# Nanobody substitutions against a bacterial DUF1810 family protein

Target, a bacterial DUF1810 family protein: MPDNDVTRFTIAQEGVLEEVEAELEAGKKRSHWMWFIFPQLVQLGHSPTARYFGVADLAEARRYLADPILGDRLRRHVRLVLRHQGRTAREILGTPDDAKLRSCLTLFKAAASGPEDARLFQDGLDRFYGGEPDPRTTRLLEG

Starting nanobody binder, numbered sequentially along the chain: DVQLVESGGGLVQPGGSLRLSCAASESKFSISTMAWYRQGPGEQRELVAVIGQSGEQMYADSVKGRFTISRDNAKNMVYLLMSNLRPEDTAVYYCNRFIGEPWGQGTQVTVSS

Here is the predicted structure of the unmutated complex.
């Protein structure tokens, strides 16, 4: 099993971050990076990338968001997606990655320690998903 | 974009060693995190080892202590040195970037008693 600390995300992002941010700024995802840029609970995925980068639980999501590098990157990346006011999540990310963003926003809203972060992730849910959280993520977090 | 060619597989006895190679055609190799994956018969593809652009290494628990990933950025090569091989290591082995599709053909490793 790979090491489960959040360092795996930092290492993965080092080699691709410029490419990812250019795609987000353009409003069109062109390559595969959802699981380590917009993380989700591990139970939601089946690919090798999902098994390696899937977030184990709410505690790990909190550590991710509290990490000064990873938390800042996640906030920045969500803001970049939100800048594309005339586009749907599907137009920006494609299918099924639009559903992965919903899962990520739901998870990190639950992980948020303060009102600014909670508002940011809810703004994403409001803009792209009618304010509705991902029901699979909500169920997993409830137990 | 990047084409990746895996090689070095073969038939080996338990306890044996093999060295897999991954030749990248290009361009962003030296700044990319690279990985080896494997897919056994009837199984899903799984992550085996990861190497960052600066050489940081991570391994699946099932191969820790037996496998070593390395890279040669000047030659655009990634390697997987596999030691003390077991029948459960039998698989097609693939290299890729984390953002990588399409997959290459892979290289077959068969560990047979």
């Amino acid at each position: 099993m790979p090491d489960n600390d959040v360092t795996r995300f930092t290492i993965a992002q080092e080699g691709v971050l410029e490419e990812v941010e250019a795609e987000l700024e353009a409003g069109k995802k062109r390559s595969h990076w959802m699981w380590f840029i917009f993380p989700q609970l591990v139970q939601l995925g089946h690919s090798p990338t999902a098994r390696y980068f899937g977030v184990a639980d709410l505690a790990e999501a909190r550590r991710y968001l509290a990490d000064p590098i990873l938390g800042d990157r996640l906030r920045r990346h969500v803001r970049l997606v939100l800048r594309h006011q005339g586009r749907t999540a599907r137009e920006i990310l494609g299918t099924p990655d639009d559903a992965k963003l919903r899962s990520c926003l739901t998870l990190f809203k639950a992980a948020a320690s303060g009102p600014e972060d909670a508002r940011l992730f809810q703004d994403g849910l409001d803009r792209f998903y009618g304010g509705e959280p991902d029901p699979r993520t909500t169920r997993l977090l409830e137990g | 974009d990047v084409q990746l060619v895996e090689s070095g597989g073969g038939l080996v006895q338990p306890g044996g060693s093999l060295r897999l190679s991954c030749a990248a055609s290009e361009s962003k190799f030296s700044i990319s995190t690279m990985a080896w994956y494997r897919q056994g018969p009837g199984e899903q593809r799984e992550l085996v080892a990861v190497i960052g652009q600066s050489g940081e290494q991570m391994y699946a628990d099932s191969v820790k202590g037996r496998f070593t990933i390395s890279r040669d950025n000047a030659k655009n090569m990634v390697y997987l040195l596999m030691s003390n091989l077991r029948p459960e290591d039998t698989a097609v082995y693939y290299c890729n970037r984390f953002i990588g599709e399409p997959w290459g053909q892979g290289t077959q490793v068969t560990v047979s008693s």

All structures and binding outcomes are computed predictions, not measurements.

## Round 1

With Arg97 to Ser and Phe98 to Tyr in CDR3, the binder's predicted hold on the target is looser than the starting design's. Neither sequence is placed reliably on the target, so contacts cannot explain the difference. The starting sequence remains the working design.

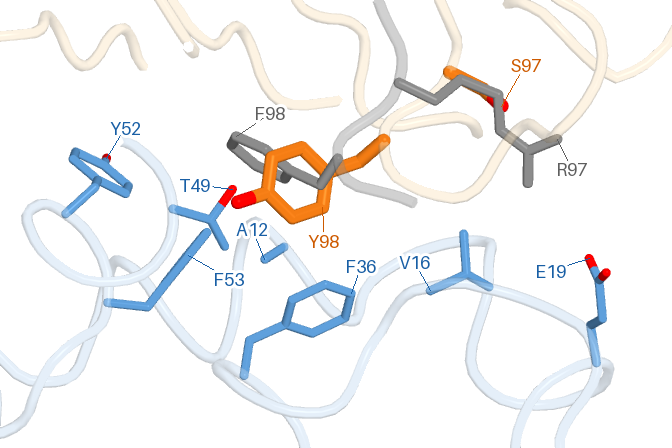
Arg97 to Ser and Phe98 to Tyr, with old side chains gray, new ones orange, and target residues including Glu19, Phe36 and Phe53 blue. These views use one predicted model apiece and draw its polar contacts as dashes; the description keeps to bonds found in a majority of the models.

## Round 2

Introducing Glu56 to Arg in CDR2 and Phe98 to Leu in CDR3 greatly increases predicted affinity. A defined pose emerges, with binder Arg56 against target Ile11 and binder Leu98 against target Ala12, Phe36 and Phe53. Leucine may fit this hydrophobic patch better than a bulky ring, and arginine may suit the nearby acidic target Glu14, although the two effects are not separated. Both substitutions are carried forward.

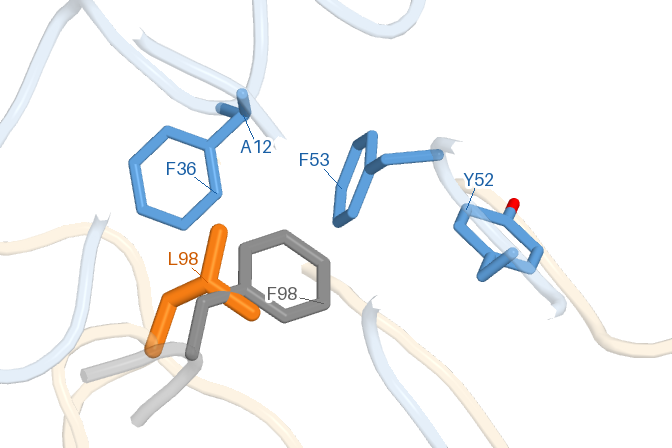
Phe98 to Leu beside target Ala12, Phe36, Tyr52 and Phe53.

## Round 3

Under Ile31 to Glu in CDR1, computed affinity holds about steady. Either side chain only grazes target Gly15, which probably explains why a charge can replace a hydrophobic group with so little effect. The working design keeps Ile31.

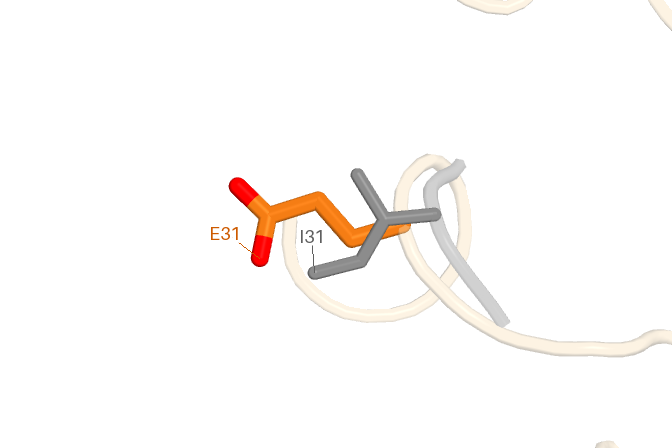
Ile31 to Glu, with no target residue near enough to be drawn.

## Round 4

Thr33 to Val in CDR1 and Met58 to Val in CDR2 give a much looser predicted hold than the working design's. Binder Val33 still meets target Ala12 but, lacking a hydroxyl, loses threonine's hydrogen bonds to the target backbone at Ile11, Ala12 and Gly15. The shorter binder Val58 keeps target Arg8 and Ile11 but no longer reaches Tyr52 or Phe53. Binder Ile99 also loses contacts with target Ser31, His32 and Trp33. Either substitution could be responsible, and neither is kept.

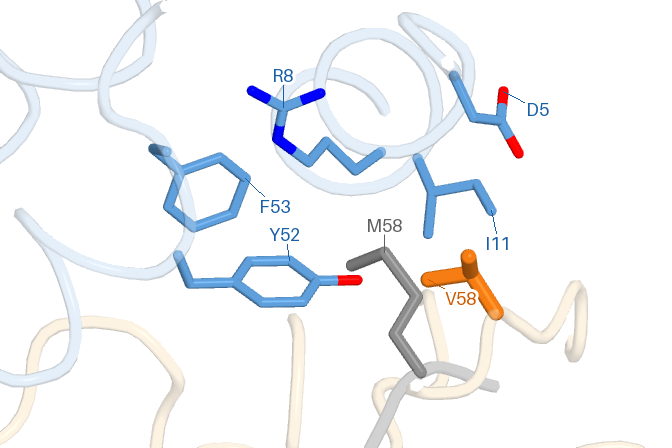
Met58 to Val among target Arg8, Ile11, Tyr52 and Phe53.

## Round 5

Introducing Arg56 to Tyr in CDR2 and Ile99 to Leu in CDR3 sharply decreases predicted affinity, and the pose becomes uncertain. In the working design, Arg56 rests on target Ile11, while Ile99 lies against target Val16, Glu19, Ser31, His32, Trp33 and Phe36 and shares a backbone hydrogen bond with His32. Lost charge at one position or altered branching at the other could upset this fit. Both are discarded.

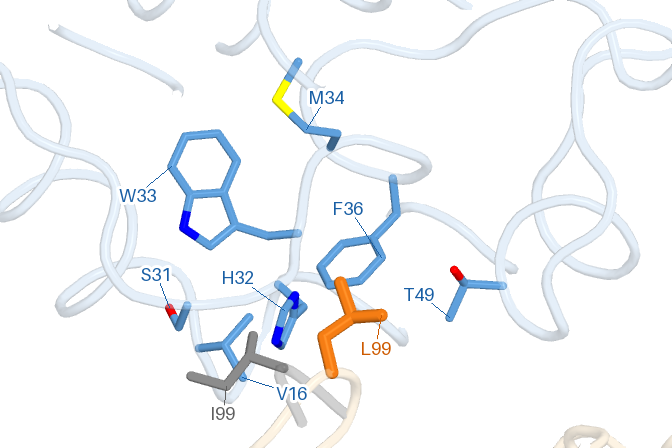
Ile99 to Leu, overlaid on the earlier pose, with target Val16, His32, Trp33 and Phe36.

## Round 6

Under Arg56 to Trp alone, modelled affinity goes down steeply. The binder's arginine lies against target Ile11, whereas the tryptophan variant has no dependable placement. Together with round 5, this suggests that the site prefers a flexible, positive side chain to an aromatic ring, despite its hydrophobic neighbor. Arg56 stays.

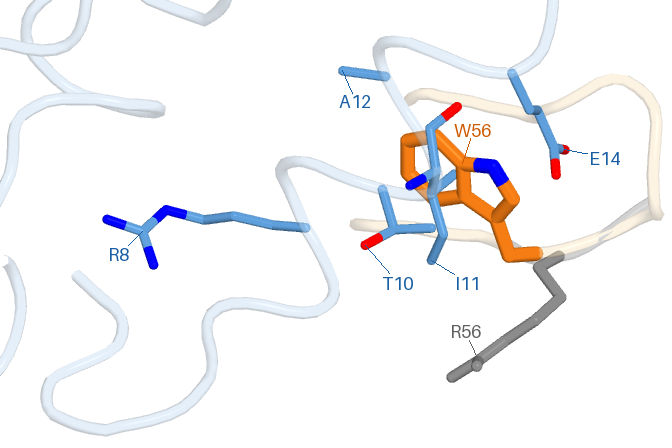
Arg56 to Trp, overlaid on the earlier pose, near target Arg8, Ile11 and Glu14.

## Round 7

With Gly52 to Lys in CDR2 and Arg97 to Lys in CDR3, the predicted hold is far looser than the working design's. Previously, binder Gly52 skims target Ile11 and Glu14, and binder Arg97 forms a salt bridge with target Glu19; the variant cannot be positioned reliably. Lysine may lack room at position 52, or may fail to reproduce arginine's reach and hydrogen-bond geometry at 97. Neither is adopted.

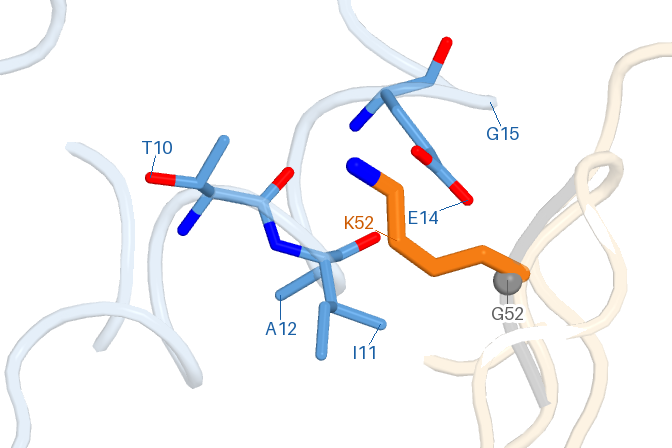
Gly52 to Lys, overlaid on the earlier pose, near target Ile11, Glu14 and Gly15.

## Round 8

Introducing Arg97 to His into the binder greatly decreases predicted affinity. The salt bridge to target Glu19 disappears, and histidine, shorter and mostly neutral, finds no lasting partner. Binder Met58 also parts from target Phe53, and binder Ile99 from target Ser31. This single substitution suggests that the charge pair helps anchor CDR3, and Arg97 is retained.

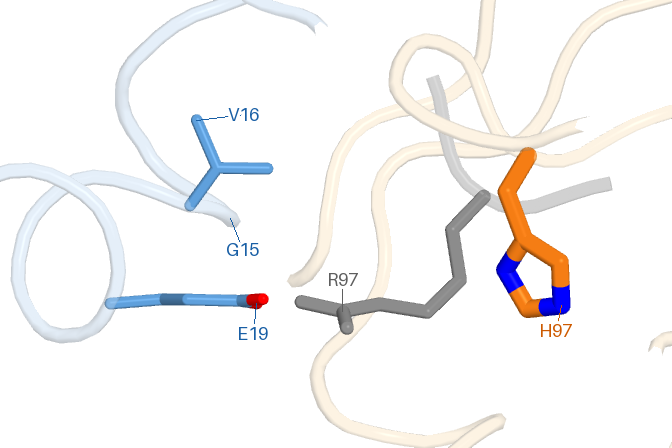
Arg97 to His with target Gly15, Val16 and Glu19.

## Round 9

Under Gln53 to Lys and Gln57 to Ala, both in CDR2, predicted affinity goes up. Binder Lys53 preserves the backbone hydrogen bond to target Glu14 and adds packing against that residue, where a positive charge is plausibly welcome. Binder Ala57 brushes target Ile11, whereas glutamine has no persistent contact. Elsewhere, binder Arg45 gains a backbone hydrogen bond to target Arg51, while binder Met58 loses target Phe53. The pair enters the working design, with the individual contributions unresolved.

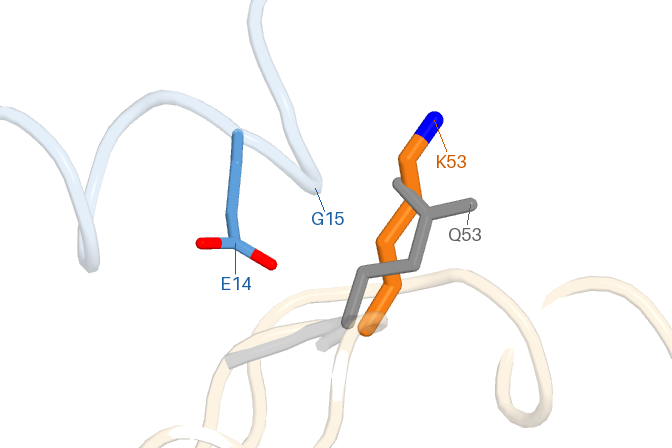
Gln53 to Lys beside target Glu14 and Gly15.

## Round 10

Judged against the new working design, Tyr59 to Trp in CDR2 with Arg97 to Asn in CDR3 loosens the predicted hold. Either ring at binder position 59 makes only glancing contact with target Tyr52, so the likelier cause is that neutral Asn97 loses the salt bridge to target Glu19. Other contacts rearrange, including a new salt bridge from binder Arg56 to target Glu14, apparently without compensating. The variant is set aside.

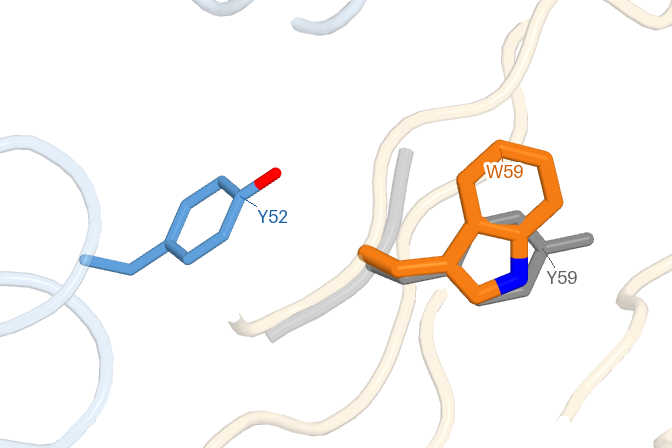
Tyr59 to Trp beside target Tyr52.

## Round 11

Introducing Arg97 to Glu decreases computed affinity. The binder now places a negative charge close to target Glu19, presumably turning attraction into repulsion. Binder Arg56 again gains a salt bridge with target Glu14, which may soften the loss, but the working design is unchanged.

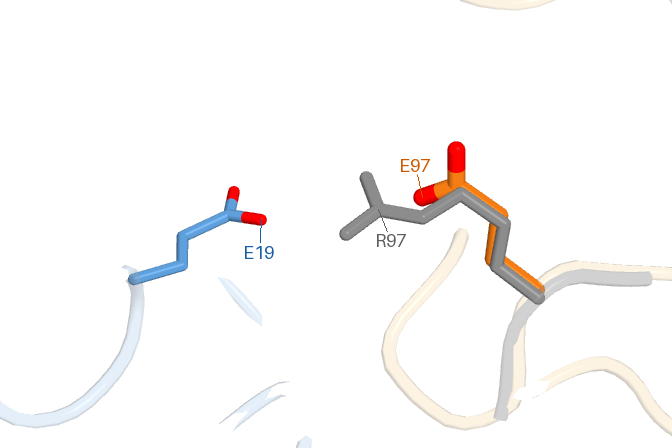
Arg97 to Glu beside target Glu19.

## Round 12

Under Thr33 to Phe in CDR1, expected affinity falls sharply. Hydrogen bonds to the backbone of target Ala12 and Gly15 give way to ring packing against target Ile11, Ala12, Tyr52 and Phe53, and the binder shifts. Its framework residues Tyr37 and Arg45 lose target Pro48, which its Leu47 and Met58 now meet, and its Gln44 loses a hydrogen bond to target Arg51. Added hydrophobic contact seems a poor exchange for a small polar anchor, so Thr33 stays.

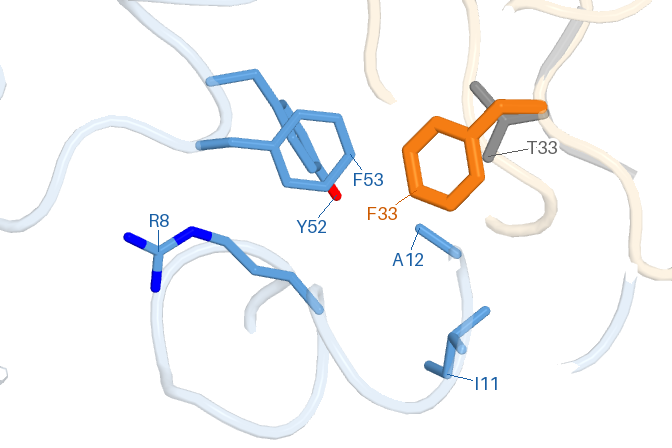
Thr33 to Phe, with the old binder overlaid on the new pose, near target Ile11, Ala12, Tyr52 and Phe53.

## Round 13

With Thr33 to His and Arg97 to Tyr, the modelled hold is much looser than the working design's. Binder His33 keeps the hydrogen bond to the backbone of target Ala12 and reaches Val16, but loses the bond to Gly15. Binder Tyr97 offers no stable contact in place of the salt bridge. Backbone hydrogen bonds from binder Lys53 and Ser54 to target Glu14 also vanish, and a new salt bridge from binder Lys64 to target Asp3 appears insufficient to offset these losses. Both substitutions are dropped.

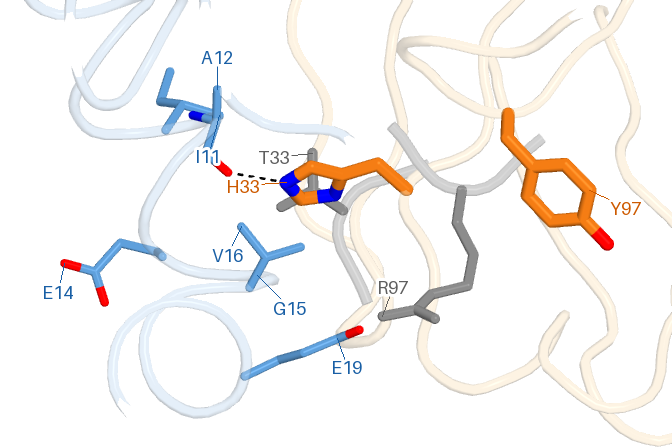
Thr33 to His and Arg97 to Tyr with target Ala12, Gly15, Val16 and Glu19.

## Round 14

Introducing Gly52 to Ser and Arg97 to Thr strongly decreases predicted affinity. Unlike glycine, binder Ser52 hydrogen-bonds to target Glu14, but its neighbors Lys53 and Ser54 lose their backbone bonds to that residue, as though displaced. Binder Thr97 loses the link to target Glu19, and binder Ile99 leaves target Phe36. Both substitutions may contribute, and neither is kept.

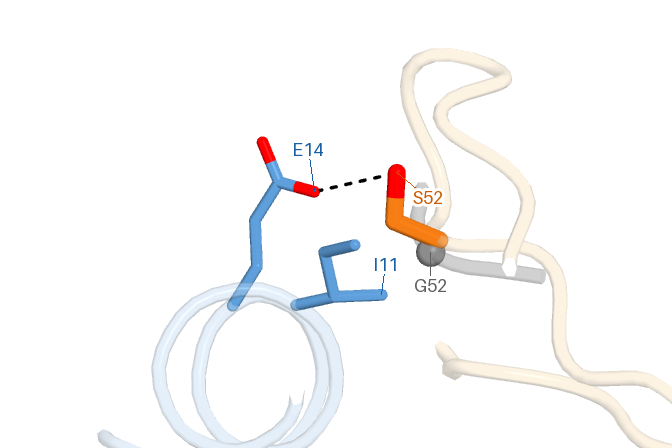
Gly52 to Ser beside target Ile11 and Glu14.

## Round 15

Under Met58 to Ser in CDR2, predicted affinity goes up substantially. Methionine lies against target Arg8, Ile11 and Tyr52; serine keeps the Arg8 contact and hydrogen-bonds to Tyr52 through both backbone and side chain. Target Tyr52 also gains packing from binder Val50 and a backbone hydrogen bond from binder Tyr59, while binder Leu47 meets target Pro48.

A small polar residue probably lets this face settle closer, outweighing the loss of binder Ile99's backbone bond to target His32. Valine, tried alongside another substitution in round 4, is also shorter than methionine but offers no hydroxyl. Ser58 joins the working design.

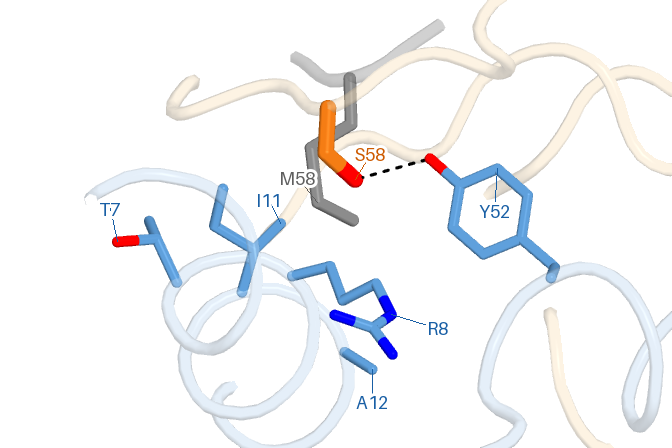
Met58 to Ser among target Arg8, Ile11 and Tyr52.

## Round 16

Judged against this working design, Thr33 to Glu with Leu98 to Ile gives a far looser predicted hold. The binder adopts a different pose, in which Glu33 rests on target Val16 without threonine's hydrogen bonds to target Ala12 and Gly15. Binder Ile98 retains target Phe36 and Phe53 but trades Ala12 for Val16. A carboxylate cannot donate hydrogen bonds as a hydroxyl does, which may explain the loss, though isoleucine's branching could also matter. Neither is carried forward.

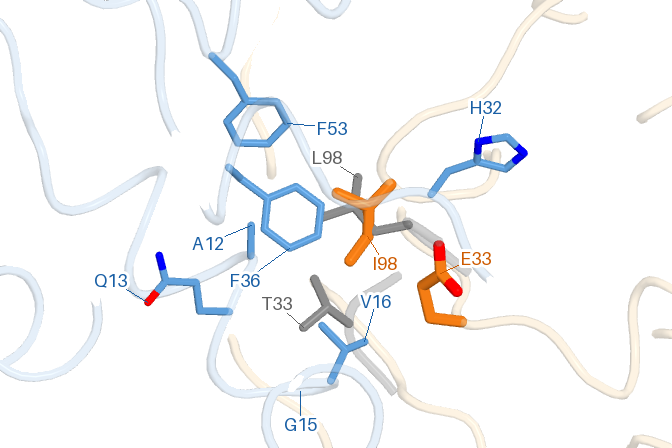
Leu98 to Ile and Thr33 to Glu with target Ala12, Gly15, Val16, Phe36 and Phe53.

## Round 17

Introducing Tyr59 to Asn and Leu98 to Phe greatly decreases computed affinity. No reliable pose remains to support binder Tyr59's former backbone bond to target Tyr52 or binder Leu98's fit against target Ala12, Phe36 and Phe53. Every design with an aromatic residue at position 98 lacks a defined pose, which points toward phenylalanine without clearing Asn59. The working design stands.

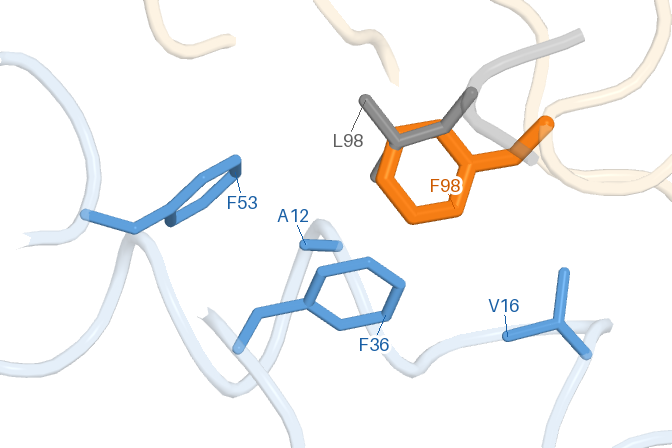
Leu98 to Phe among target Ala12, Val16, Phe36 and Phe53.

## Round 18

Under Gly52 to Asp in CDR2, predicted affinity drops steeply. Aspartate presses against target Ile11 and Glu14, which glycine only skims. Binder Lys53 and Ser54 lose their backbone bonds to target Glu14, and binder Thr33 loses its bond to target Ala12. Charge repulsion may contribute, but the paired variants with lysine or serine here also fare poorly, so crowding is the more general inference. Gly52 is retained.

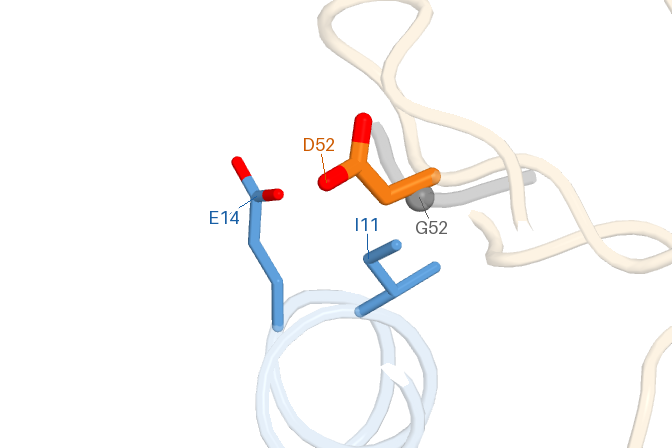
Gly52 to Asp beside target Ile11 and Glu14.

## Final design and target preferences

The best design comes from round 15 and carries Gln53 to Lys, Glu56 to Arg, Gln57 to Ala, Met58 to Ser and Phe98 to Leu. Its interface is modelled with confidence, and it is predicted to bind far better than the starting design.

Final sequence: DVQLVESGGGLVQPGGSLRLSCAASESKFSISTMAWYRQGPGEQRELVAVIGKSGRASYADSVKGRFTISRDNAKNMVYLLMSNLRPEDTAVYYCNRLIGEPWGQGTQVTVSS

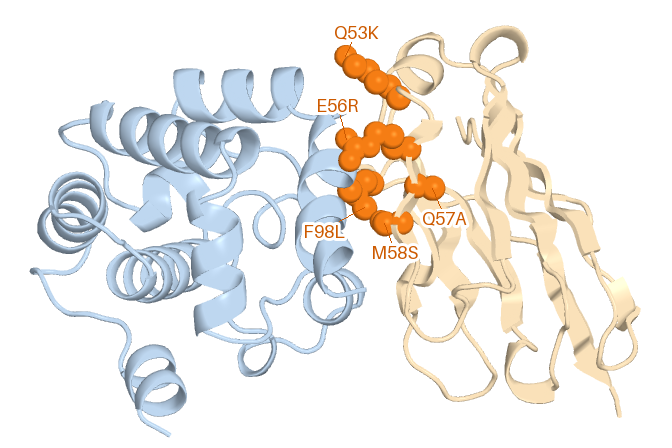
The final complex, with the target pale blue, the binder pale orange, and side chains that differ from the start as orange spheres.

The predictions favor a binder that meets the target's acidic residues with long, positive side chains: Arg97 pairs with target Glu19, while Arg56 pairs with target Glu14 and Lys53 lies against it. They favor small hydroxyl residues at two sites, with binder Thr33 bonding to the backbone of target Ala12 and Gly15, and binder Ser58 to target Tyr52. Glycine at binder position 52 appears to leave room for the backbone of Lys53 and Ser54 to engage target Glu14.

Aliphatic side chains suit CDR3, where Leu98 covers target Ala12, Phe36 and Phe53, and Ile99 meets target Val16, Glu19, Ser31 and His32. The binder's Tyr37, Arg45, Leu47, Val50, Tyr59 and Ala60 extend the interface over target Pro48, Arg51 and Tyr52.

Single substitutions give the clearest predicted warnings: avoid histidine or glutamate at binder position 97, tryptophan at 56, phenylalanine at 33 and aspartate at 52. Paired substitutions argue, less firmly, against aromatic rings at 98 and against the other replacements tried for Thr33, Gly52 and Arg97.